The target is a STY0301 family protein from Azonexus, possibly a single domain of it. The site combines strand and loop residues and faces helices 2 and 3 of an 85-residue minibinder.

Target sequence: MVKPALPQLALVALLATTGCSAQAEPVACPPSIAVSETLSDAAPEPWTARYDKASRNLAGVGFFDGHPDEQRSLAPSSDSGGRNSVATWKFGSNPAPVWLSCRYQDSAVTLTRPLPANYRECRVSQGPGGIIRGIDCR

Starting binder sequence: MENLDFDKVDFEKLVKSLKKFIEEKGVEDDKLRSAVKWAEEKIEEKDEDGLEKARRQLKYLLKQRFKSNNSIIKDFIKEFKKHEQ

Predicted starting complex, target first:
């Protein structure tokens, strides 16, 4: 006595392992960051401090030869200027990694990271108002 | 920089003179100090690739300060050119 249940067939081969190609992430700064500020010392009497978060937009891009704490900021090799400009950094061969640095409007916070790879050049495009449009490294 | 040709200047003498000038005048310019320190280190290490990067940064900063009418940097350039002759 048996139920007629069926199934099946299960075959599948969905194996699309065509080789893992880990695509390098595009080089980009976060377009904005959320920051909060606090007093370093207590508010003086009779004042009380009130804190809100703020969003700060990307305002600049730079590159360093090695970690930014060493303050070895790289000068751009060229800058077209104008309302729509491209600044280019040519790195050449580097014994230390190049670090990307992102600066934000009205904030002392910067975001920094090493560039992944032996990029030899980066171009930073800006539009009107100094808006960073993109970073293209190769 | 008016009348200073970075391609012909003795860069090691420029760096030494600028270091002394910064110290004597008490120049409060952290980026300029860092660039001078970087150039000095690469001169001592005889690292030609690193020195080229430090030279380009120092040239960039001096041009920027000169364009912004920084009187201290303008004075340095005048005095350096006198002694370079």
């Amino acid at each position: 006595m048996v139920k007629p249940a069926l199934p099946q067939l299960a075959l599948v081969a969905l194996l699309a392992t065509t080789g893992c190609s880990a695509q390098a992430e595009p080089v980009a700064c976060p377009p904005s960051i959320a920051v909060s500020e606090t007093l370093s010392d207590a508010a003086p009497e009779p004042w009380t401090a009130r804190y809100d978060k703020a969003s700060r937009n990307l305002a600049g891009v730079g590159f360093f030869d090695g970690h930014p704490d060493e303050q070895r900021s790289l000068a751009p090799s060229s800058d077209s200027g104008g309302r729509n400009s491209v600044a280019t950094w040519k790195f050449g061969s580097n014994p230390a990694p190049v670090w990307l640095s992102c600066r934000y409007q009205d904030s002392a916070v910067t975001l920094t990271r090493p560039l992944p790879a032996n990029y030899r050049e980066c171009r930073v495009s800006q539009g009107p108002g100094g808006i960073i449009r993109g970073i293209d490294c190769r | 920089m008016e009348n200073l040709d970075f391609d012909k200047v003795d860069f090691e003498k420029l760096v030494k003179s600028l270091k002394k000038f910064i110290e004597e005048k008490g120049v409060e310019d952290d980026k300029l100090r860092s660039a001078v320190k970087w150039a000095e280190e690469k001169i001592e290490e005889k690292d030609e690739d690193g020195l080229e990067k430090a030279r380009r940064q120092l040239k960039y900063l001096l041009k920027q300060r000169f364009k912004s009418n920084n009187s201290i940097i303008k004075d340095f350039i005048k005095e350096f050119k006198k002694h370079e002759q």

On the target, Asp65, Ser77, Asp79 and Arg103 lie in strands, while Gln71 through Pro76, Asn94 and Pro95 lie in loops. All structures and outcomes here are predictions from models, and none has been checked by experiment. Every edit is to the binder, and each variant is compared with the template, the best design up to that point.

Leucine in place of Trp38, in helix 2, is expected to reduce affinity sharply. The tryptophan lies against target Asp65 and Arg72, whereas the variant cannot be placed reliably on the target. Leucine is hydrophobic too, but probably lacks the broad, flat face needed to cover these residues.

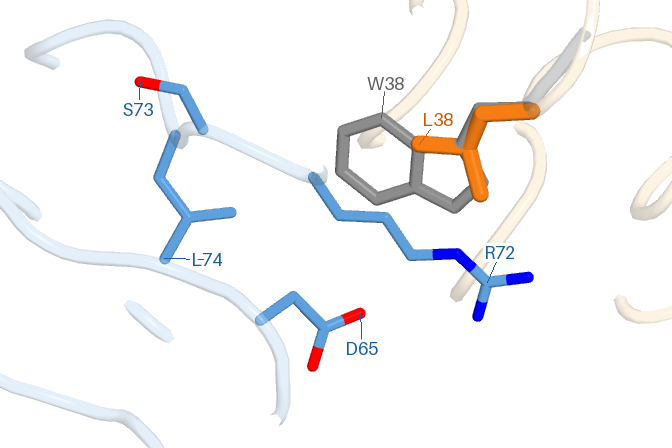
Leucine in place of Trp38, overlaid on the template pose near target Asp65 and Arg72, with the old side chain gray, the new one orange and target residues blue. Only one of the repeated predictions is pictured each time, with dashes for its possible hydrogen bonds; the text goes by what most predictions agree on, which may be fewer bonds.

Aspartate in place of Glu41, with arginine in place of Tyr60, is predicted to diminish binding greatly. Glu41, in helix 2, forms a salt bridge with target Arg72, and Tyr60, in helix 3, rests on target Ala75 and Pro76. No dependable binding mode remains. Aspartate may fall short of its partner, and arginine may suit the nonpolar patch poorly.

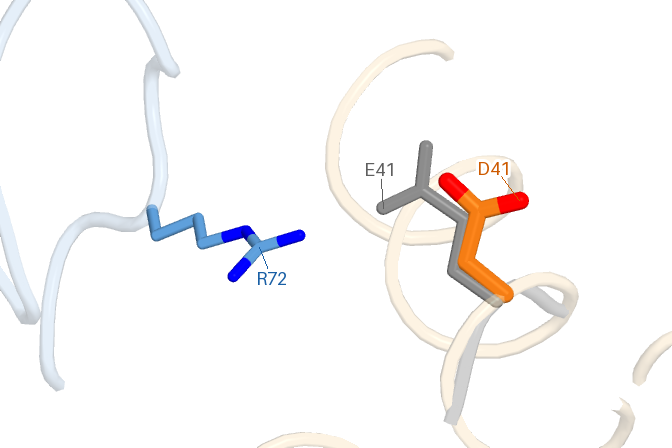
Aspartate in place of Glu41, overlaid on the template pose near target Arg72.

Glutamate in place of Trp38 and histidine in place of Lys53 are together expected to hurt badly, leaving the placement uncertain. Lys53, in helix 3, forms a salt bridge with target Asp65, lies along Leu74 and hydrogen bonds to Asn94. Histidine is shorter and mostly uncharged, while glutamate trades an aromatic ring for a negative charge near Asp65.

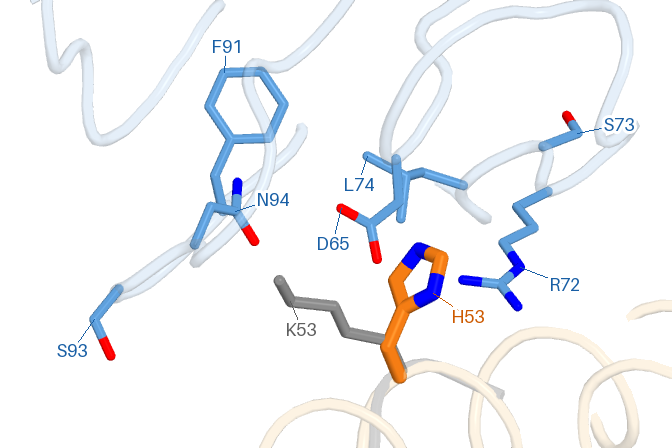
Histidine in place of Lys53, overlaid on the template pose near target Asp65, Leu74 and Asn94.

With tryptophan in place of Asp49, in helix 3, predicted affinity is essentially unchanged. The aspartate has no consistent contact, and the ring only grazes target Phe91, Asn94 and Pro95, apparently burying too little surface to matter.

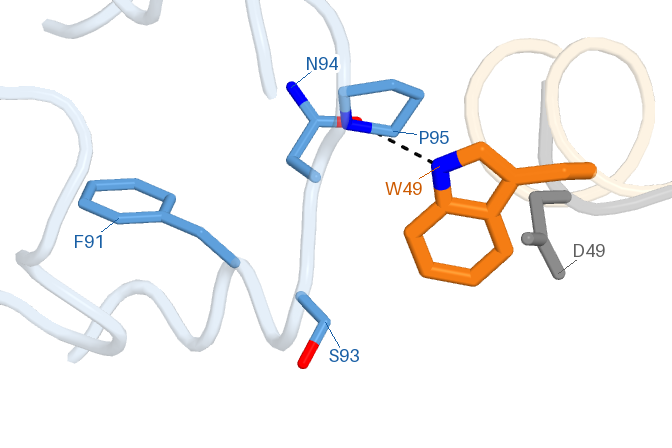
Tryptophan in place of Asp49, near target Phe91, Asn94 and Pro95.

Alanine in place of Ser34, in helix 2, is expected to enhance affinity. Serine both touches and hydrogen bonds to target Gln71, and alanine keeps only the packing. An exposed hydrogen bond may be worth little in competition with water, and alanine favors a helix more than serine does. This variant becomes the template.

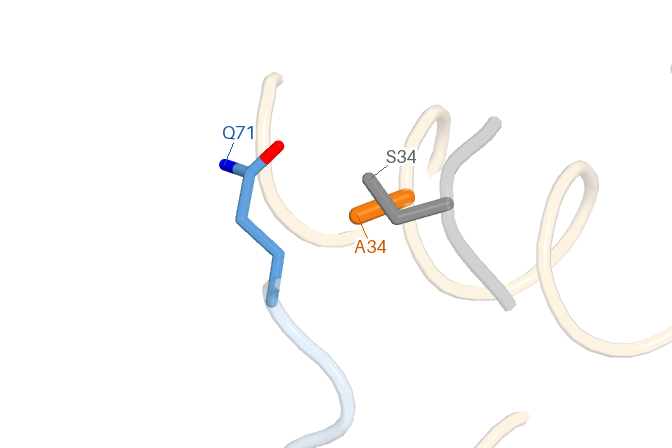
Alanine in place of Ser34, beside target Gln71.

Lysine in place of Glu41, combined with glycine in place of Arg56, is predicted to diminish binding severely, and no clear pose emerges. Lysine sets a positive charge where the salt bridge to target Arg72 was. Arg56, in helix 3, hydrogen bonds to target Ser77 in the starting design but only brushes Ala75 in this template, so any cost of glycine may lie in loosening the helix.

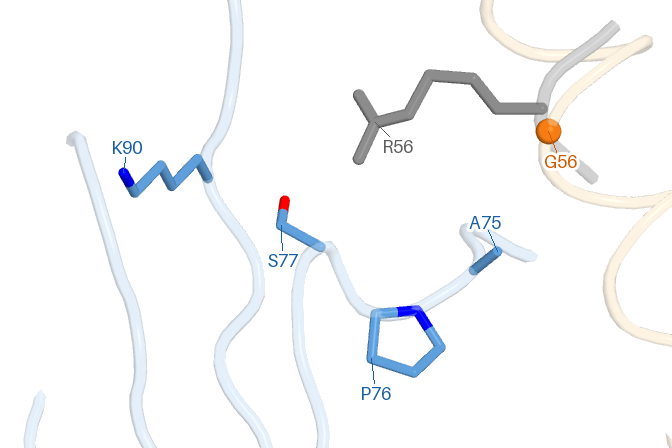
Glycine in place of Arg56, near target Ala75, Pro76 and Ser77.

Aspartate in place of Glu41, threonine in place of Arg56 and isoleucine in place of Tyr60 are jointly expected to reduce affinity steeply. The binder has no well-defined position. The edits shorten the partner of target Arg72, remove the ring over Ala75 and Pro76, and add two beta-branched residues, which suit helices poorly. Their shares cannot be separated.

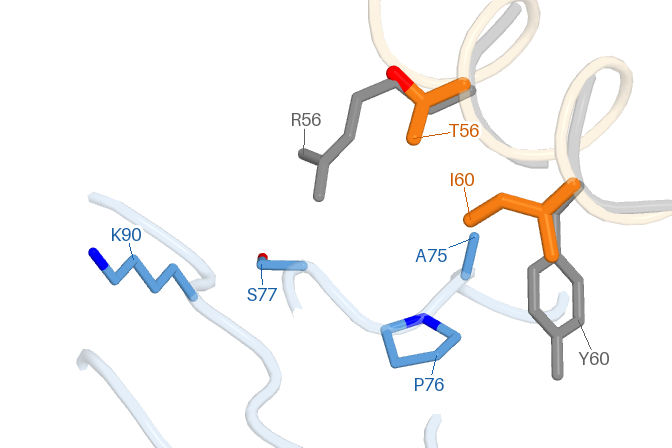
Isoleucine in place of Tyr60 and threonine in place of Arg56, overlaid on the template pose near target Ala75, Pro76 and Ser77.

Isoleucine in place of Leu32, with methionine in place of Gln57, is predicted to boost binding. Position 32, in helix 2, makes no regular target contact either way. In helix 3, Gln57 touches target Ser73 and hydrogen bonds to the Ala75 backbone, whereas methionine gives up that bond and lies along Ser73, Leu74 and Ala75. Wider nonpolar contact is a plausible cause, although methionine is not tried alone. Both edits enter the template.

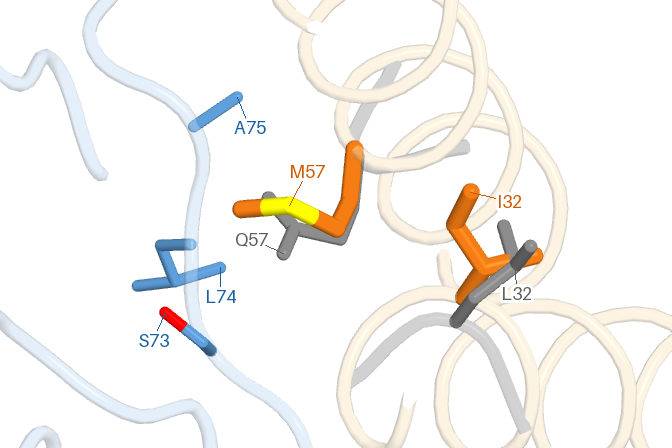
Methionine in place of Gln57 and isoleucine in place of Leu32, with target Ser73, Leu74 and Ala75.

A variant with glycine in place of Ala34 and glutamate in place of Lys53 is expected to hurt considerably. Its position on the target is unresolved. Glycine removes the methyl group that meets target Gln71, and glutamate probably repels target Asp65, which the lysine attracts.

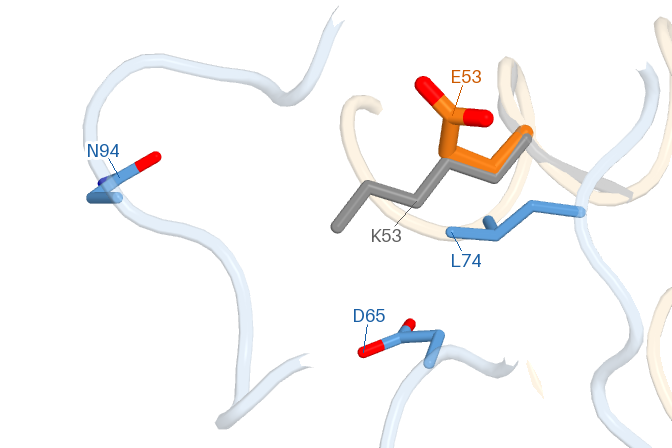
Glutamate in place of Lys53, near target Asp65, Leu74 and Asn94.

Lysine in place of Glu45, in helix 2, is expected to reduce affinity. Neither side chain keeps in touch with the target, so the contacts do not explain the loss.

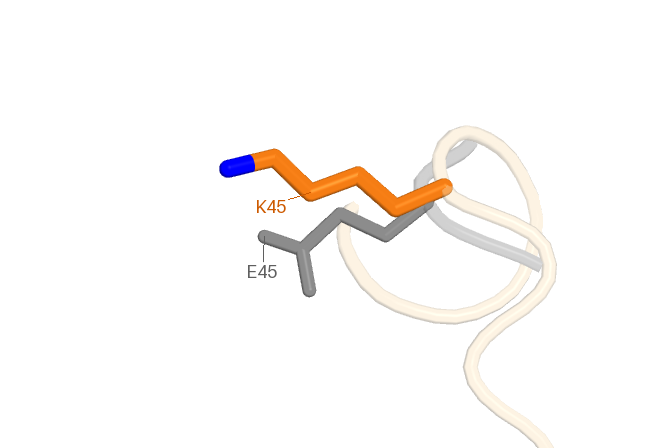
Lysine in place of Glu45, with no target residue close enough to draw.

Proline in place of Lys42, with glutamine in place of Arg56, is predicted to diminish binding. The positive charge of Lys42 near target Arg72 disappears, but binder Lys31 now approaches target Arg103, another like-charge pairing. Glutamine skims target Ala75 much as arginine does. Proline lacks a backbone amide hydrogen and may distort helix 2.

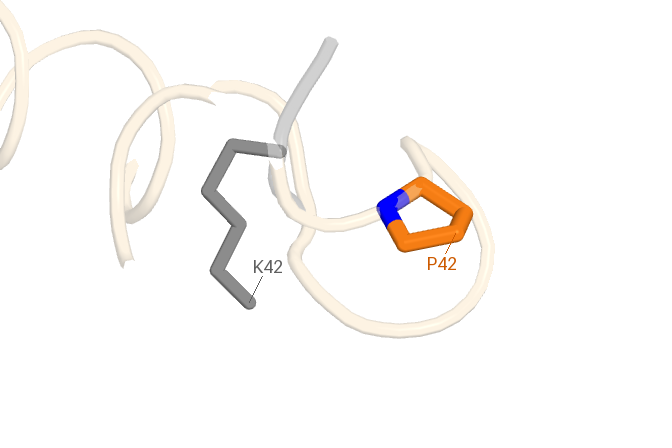
Proline in place of Lys42, with the old binder overlaid on the new pose and no target residue close enough to draw.

For glutamate in place of Trp38 together with valine in place of Met57, the expected reduction in affinity is large, and no trustworthy pose is found. In this template Trp38 covers target Asp65, Arg72 and Ser73, and Met57 spans Ser73 to Ala75. Glutamate offers no comparable surface, and valine is probably too short to follow the loop.

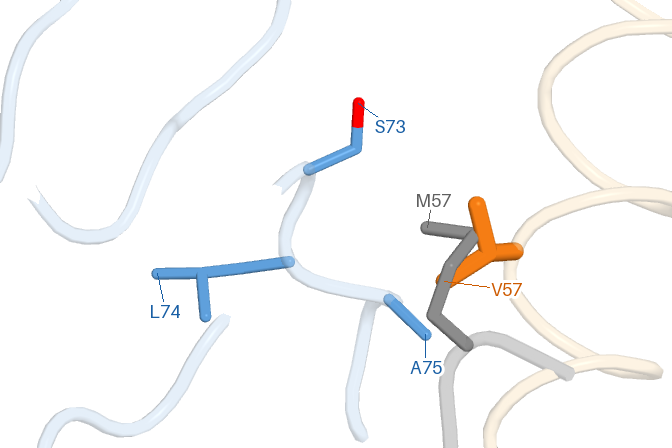
Valine in place of Met57, near target Ser73, Leu74 and Ala75.

Leucine in place of Tyr60 is by itself predicted to diminish binding markedly. The tyrosine's contact with target Ala75 and Pro76 gives way to an uncertain placement. Aromatic rings stack well against proline, which may be why a smaller aliphatic side chain does not substitute.

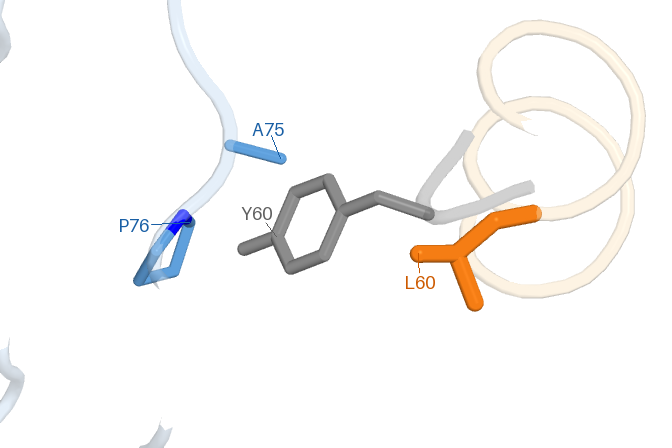
Leucine in place of Tyr60, near target Ala75 and Pro76.

Tyrosine in place of Glu41, phenylalanine in place of Lys53 and phenylalanine in place of Tyr60 are expected to hurt greatly, with no settled binding mode. The first two edits remove the charges that pair with target Arg72 and Asp65. That could account for the result, so whether Tyr60 needs its hydroxyl remains open.

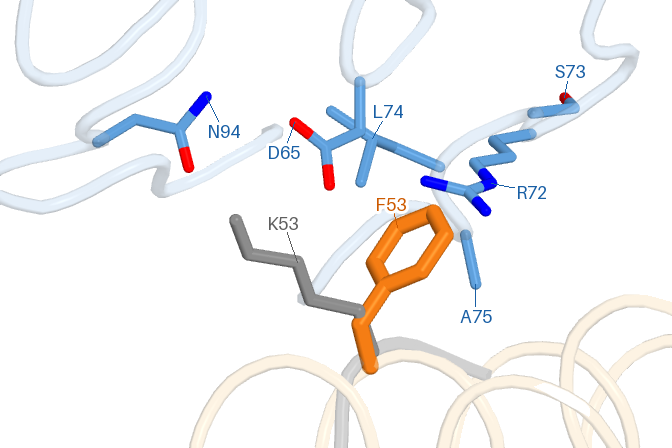
Phenylalanine in place of Lys53, overlaid on the template pose near target Asp65, Leu74 and Asn94.

Glutamate in place of Lys42 and leucine in place of Met57 leave predicted binding about level. Glutamate turns the like-charge approach to target Arg72 into a salt bridge, while leucine touches Ser73 but loses Leu74 and Ala75. A gain and a loss may cancel, and neither edit is kept.

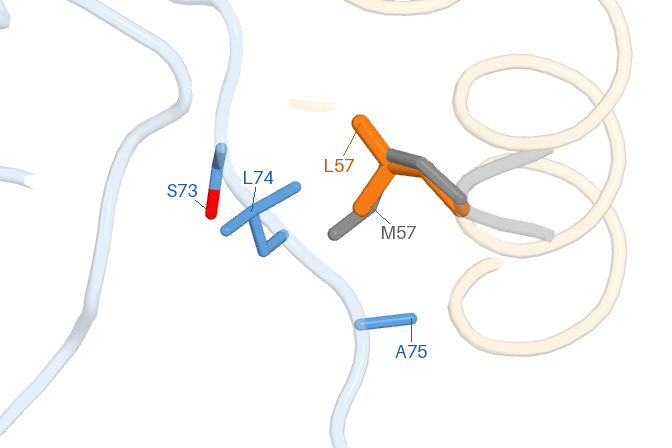
Leucine in place of Met57, near target Ser73, Leu74 and Ala75.

Serine in place of Ala34, with glutamine in place of Met57, is expected to reduce affinity substantially. These starting residues restore the hydrogen bonds to target Gln71 and the Ala75 backbone, while the packing against Leu74 and Ala75 is lost. Ile32 is still present, which suggests that nonpolar side chains at 34 and 57 matter more than either it or those bonds.

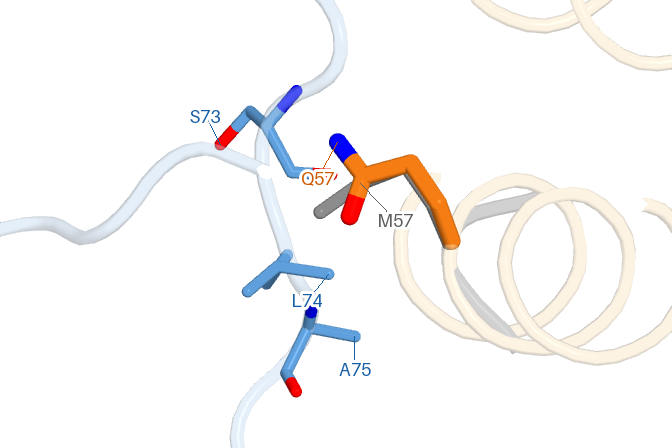
Glutamine in place of Met57, near target Ser73, Leu74 and Ala75.

Asparagine in place of Ser17, in helix 1, is expected to make little difference. Neither of these small polar residues engages the target, and the template stands.

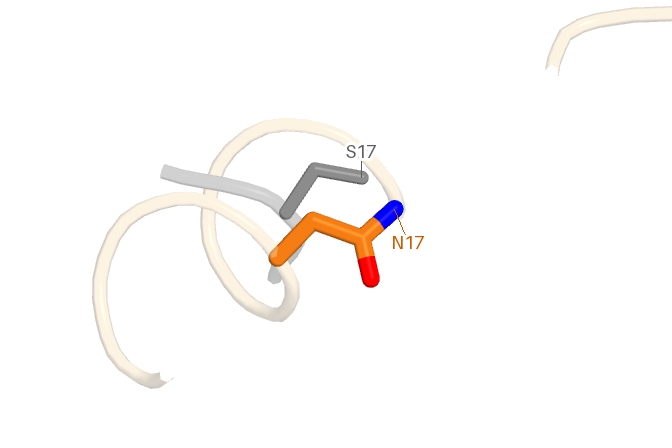
Asparagine in place of Ser17, with no target residue close enough to draw.

Asparagine in place of Ser17, serine in place of Ala54 and valine in place of Phe66 are together expected to help. None of these positions has a lasting target contact before or after. Elsewhere, binder Arg56 regains its hydrogen bond to target Ser77, and binder Asp49 settles against target Pro95 while nearing the like-charged Asp65. Since asparagine alone is neutral, the edits at 54 and 66 may subtly reseat helix 3, though neither is isolated. All three are carried forward.

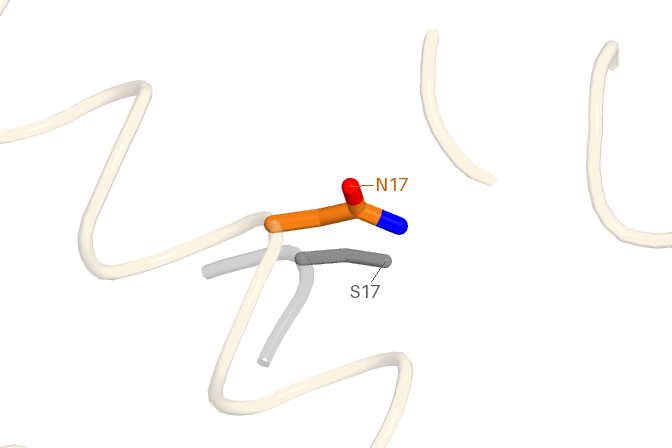
Asparagine in place of Ser17, shown without target residues because none is near enough.

This variant is the best overall, with a confidently modelled interface and predicted binding far above that of the starting design. It carries Asn17, Ile32, Ala34, Ser54, Met57 and Val66.

Final binder sequence: MENLDFDKVDFEKLVKNLKKFIEEKGVEDDKIRAAVKWAEEKIEEKDEDGLEKSRRMLKYLLKQRVKSNNSIIKDFIKEFKKHEQ

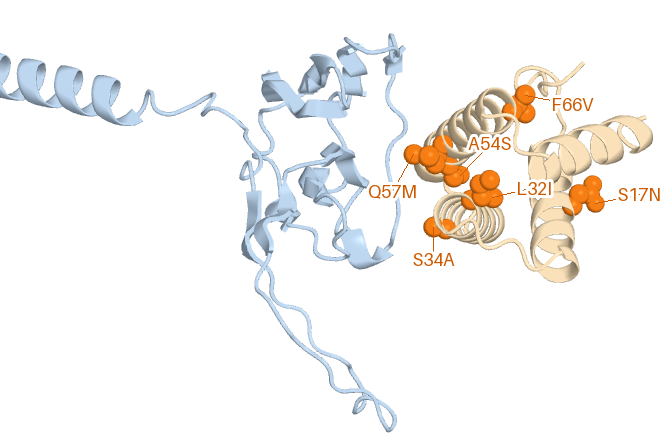
The final complex, with the target pale blue, the binder pale orange and side chains that differ from the start as orange spheres.

Against this target, the predictions favor large aromatic side chains at two binder positions: Trp38 over target Asp65 and Arg72, and Tyr60 over Ala75 and Pro76. Leucine alone at either position carries a large predicted cost. They also favor long, complementary charges, with Glu41 facing target Arg72 and Lys53 reaching Asp65, Leu74 and Asn94, although these two are only ever edited alongside other positions. Small, nonpolar alanine suits position 34 beside target Gln71, and flexible methionine appears to suit position 57 along Ser73 to Ala75.

The predictions argue against shrinking the aromatics, shortening or reversing the paired charges, and trading nonpolar contact at 34 and 57 for hydrogen bonds. Lysine at 45 is also disfavored, as are, less certainly, glycine and proline in the contacting helices. Like charges persist between binder Lys31, Lys42 and Asp49 and target Arg103, Arg72 and Asp65, respectively, and no variant that removes one is predicted to improve binding.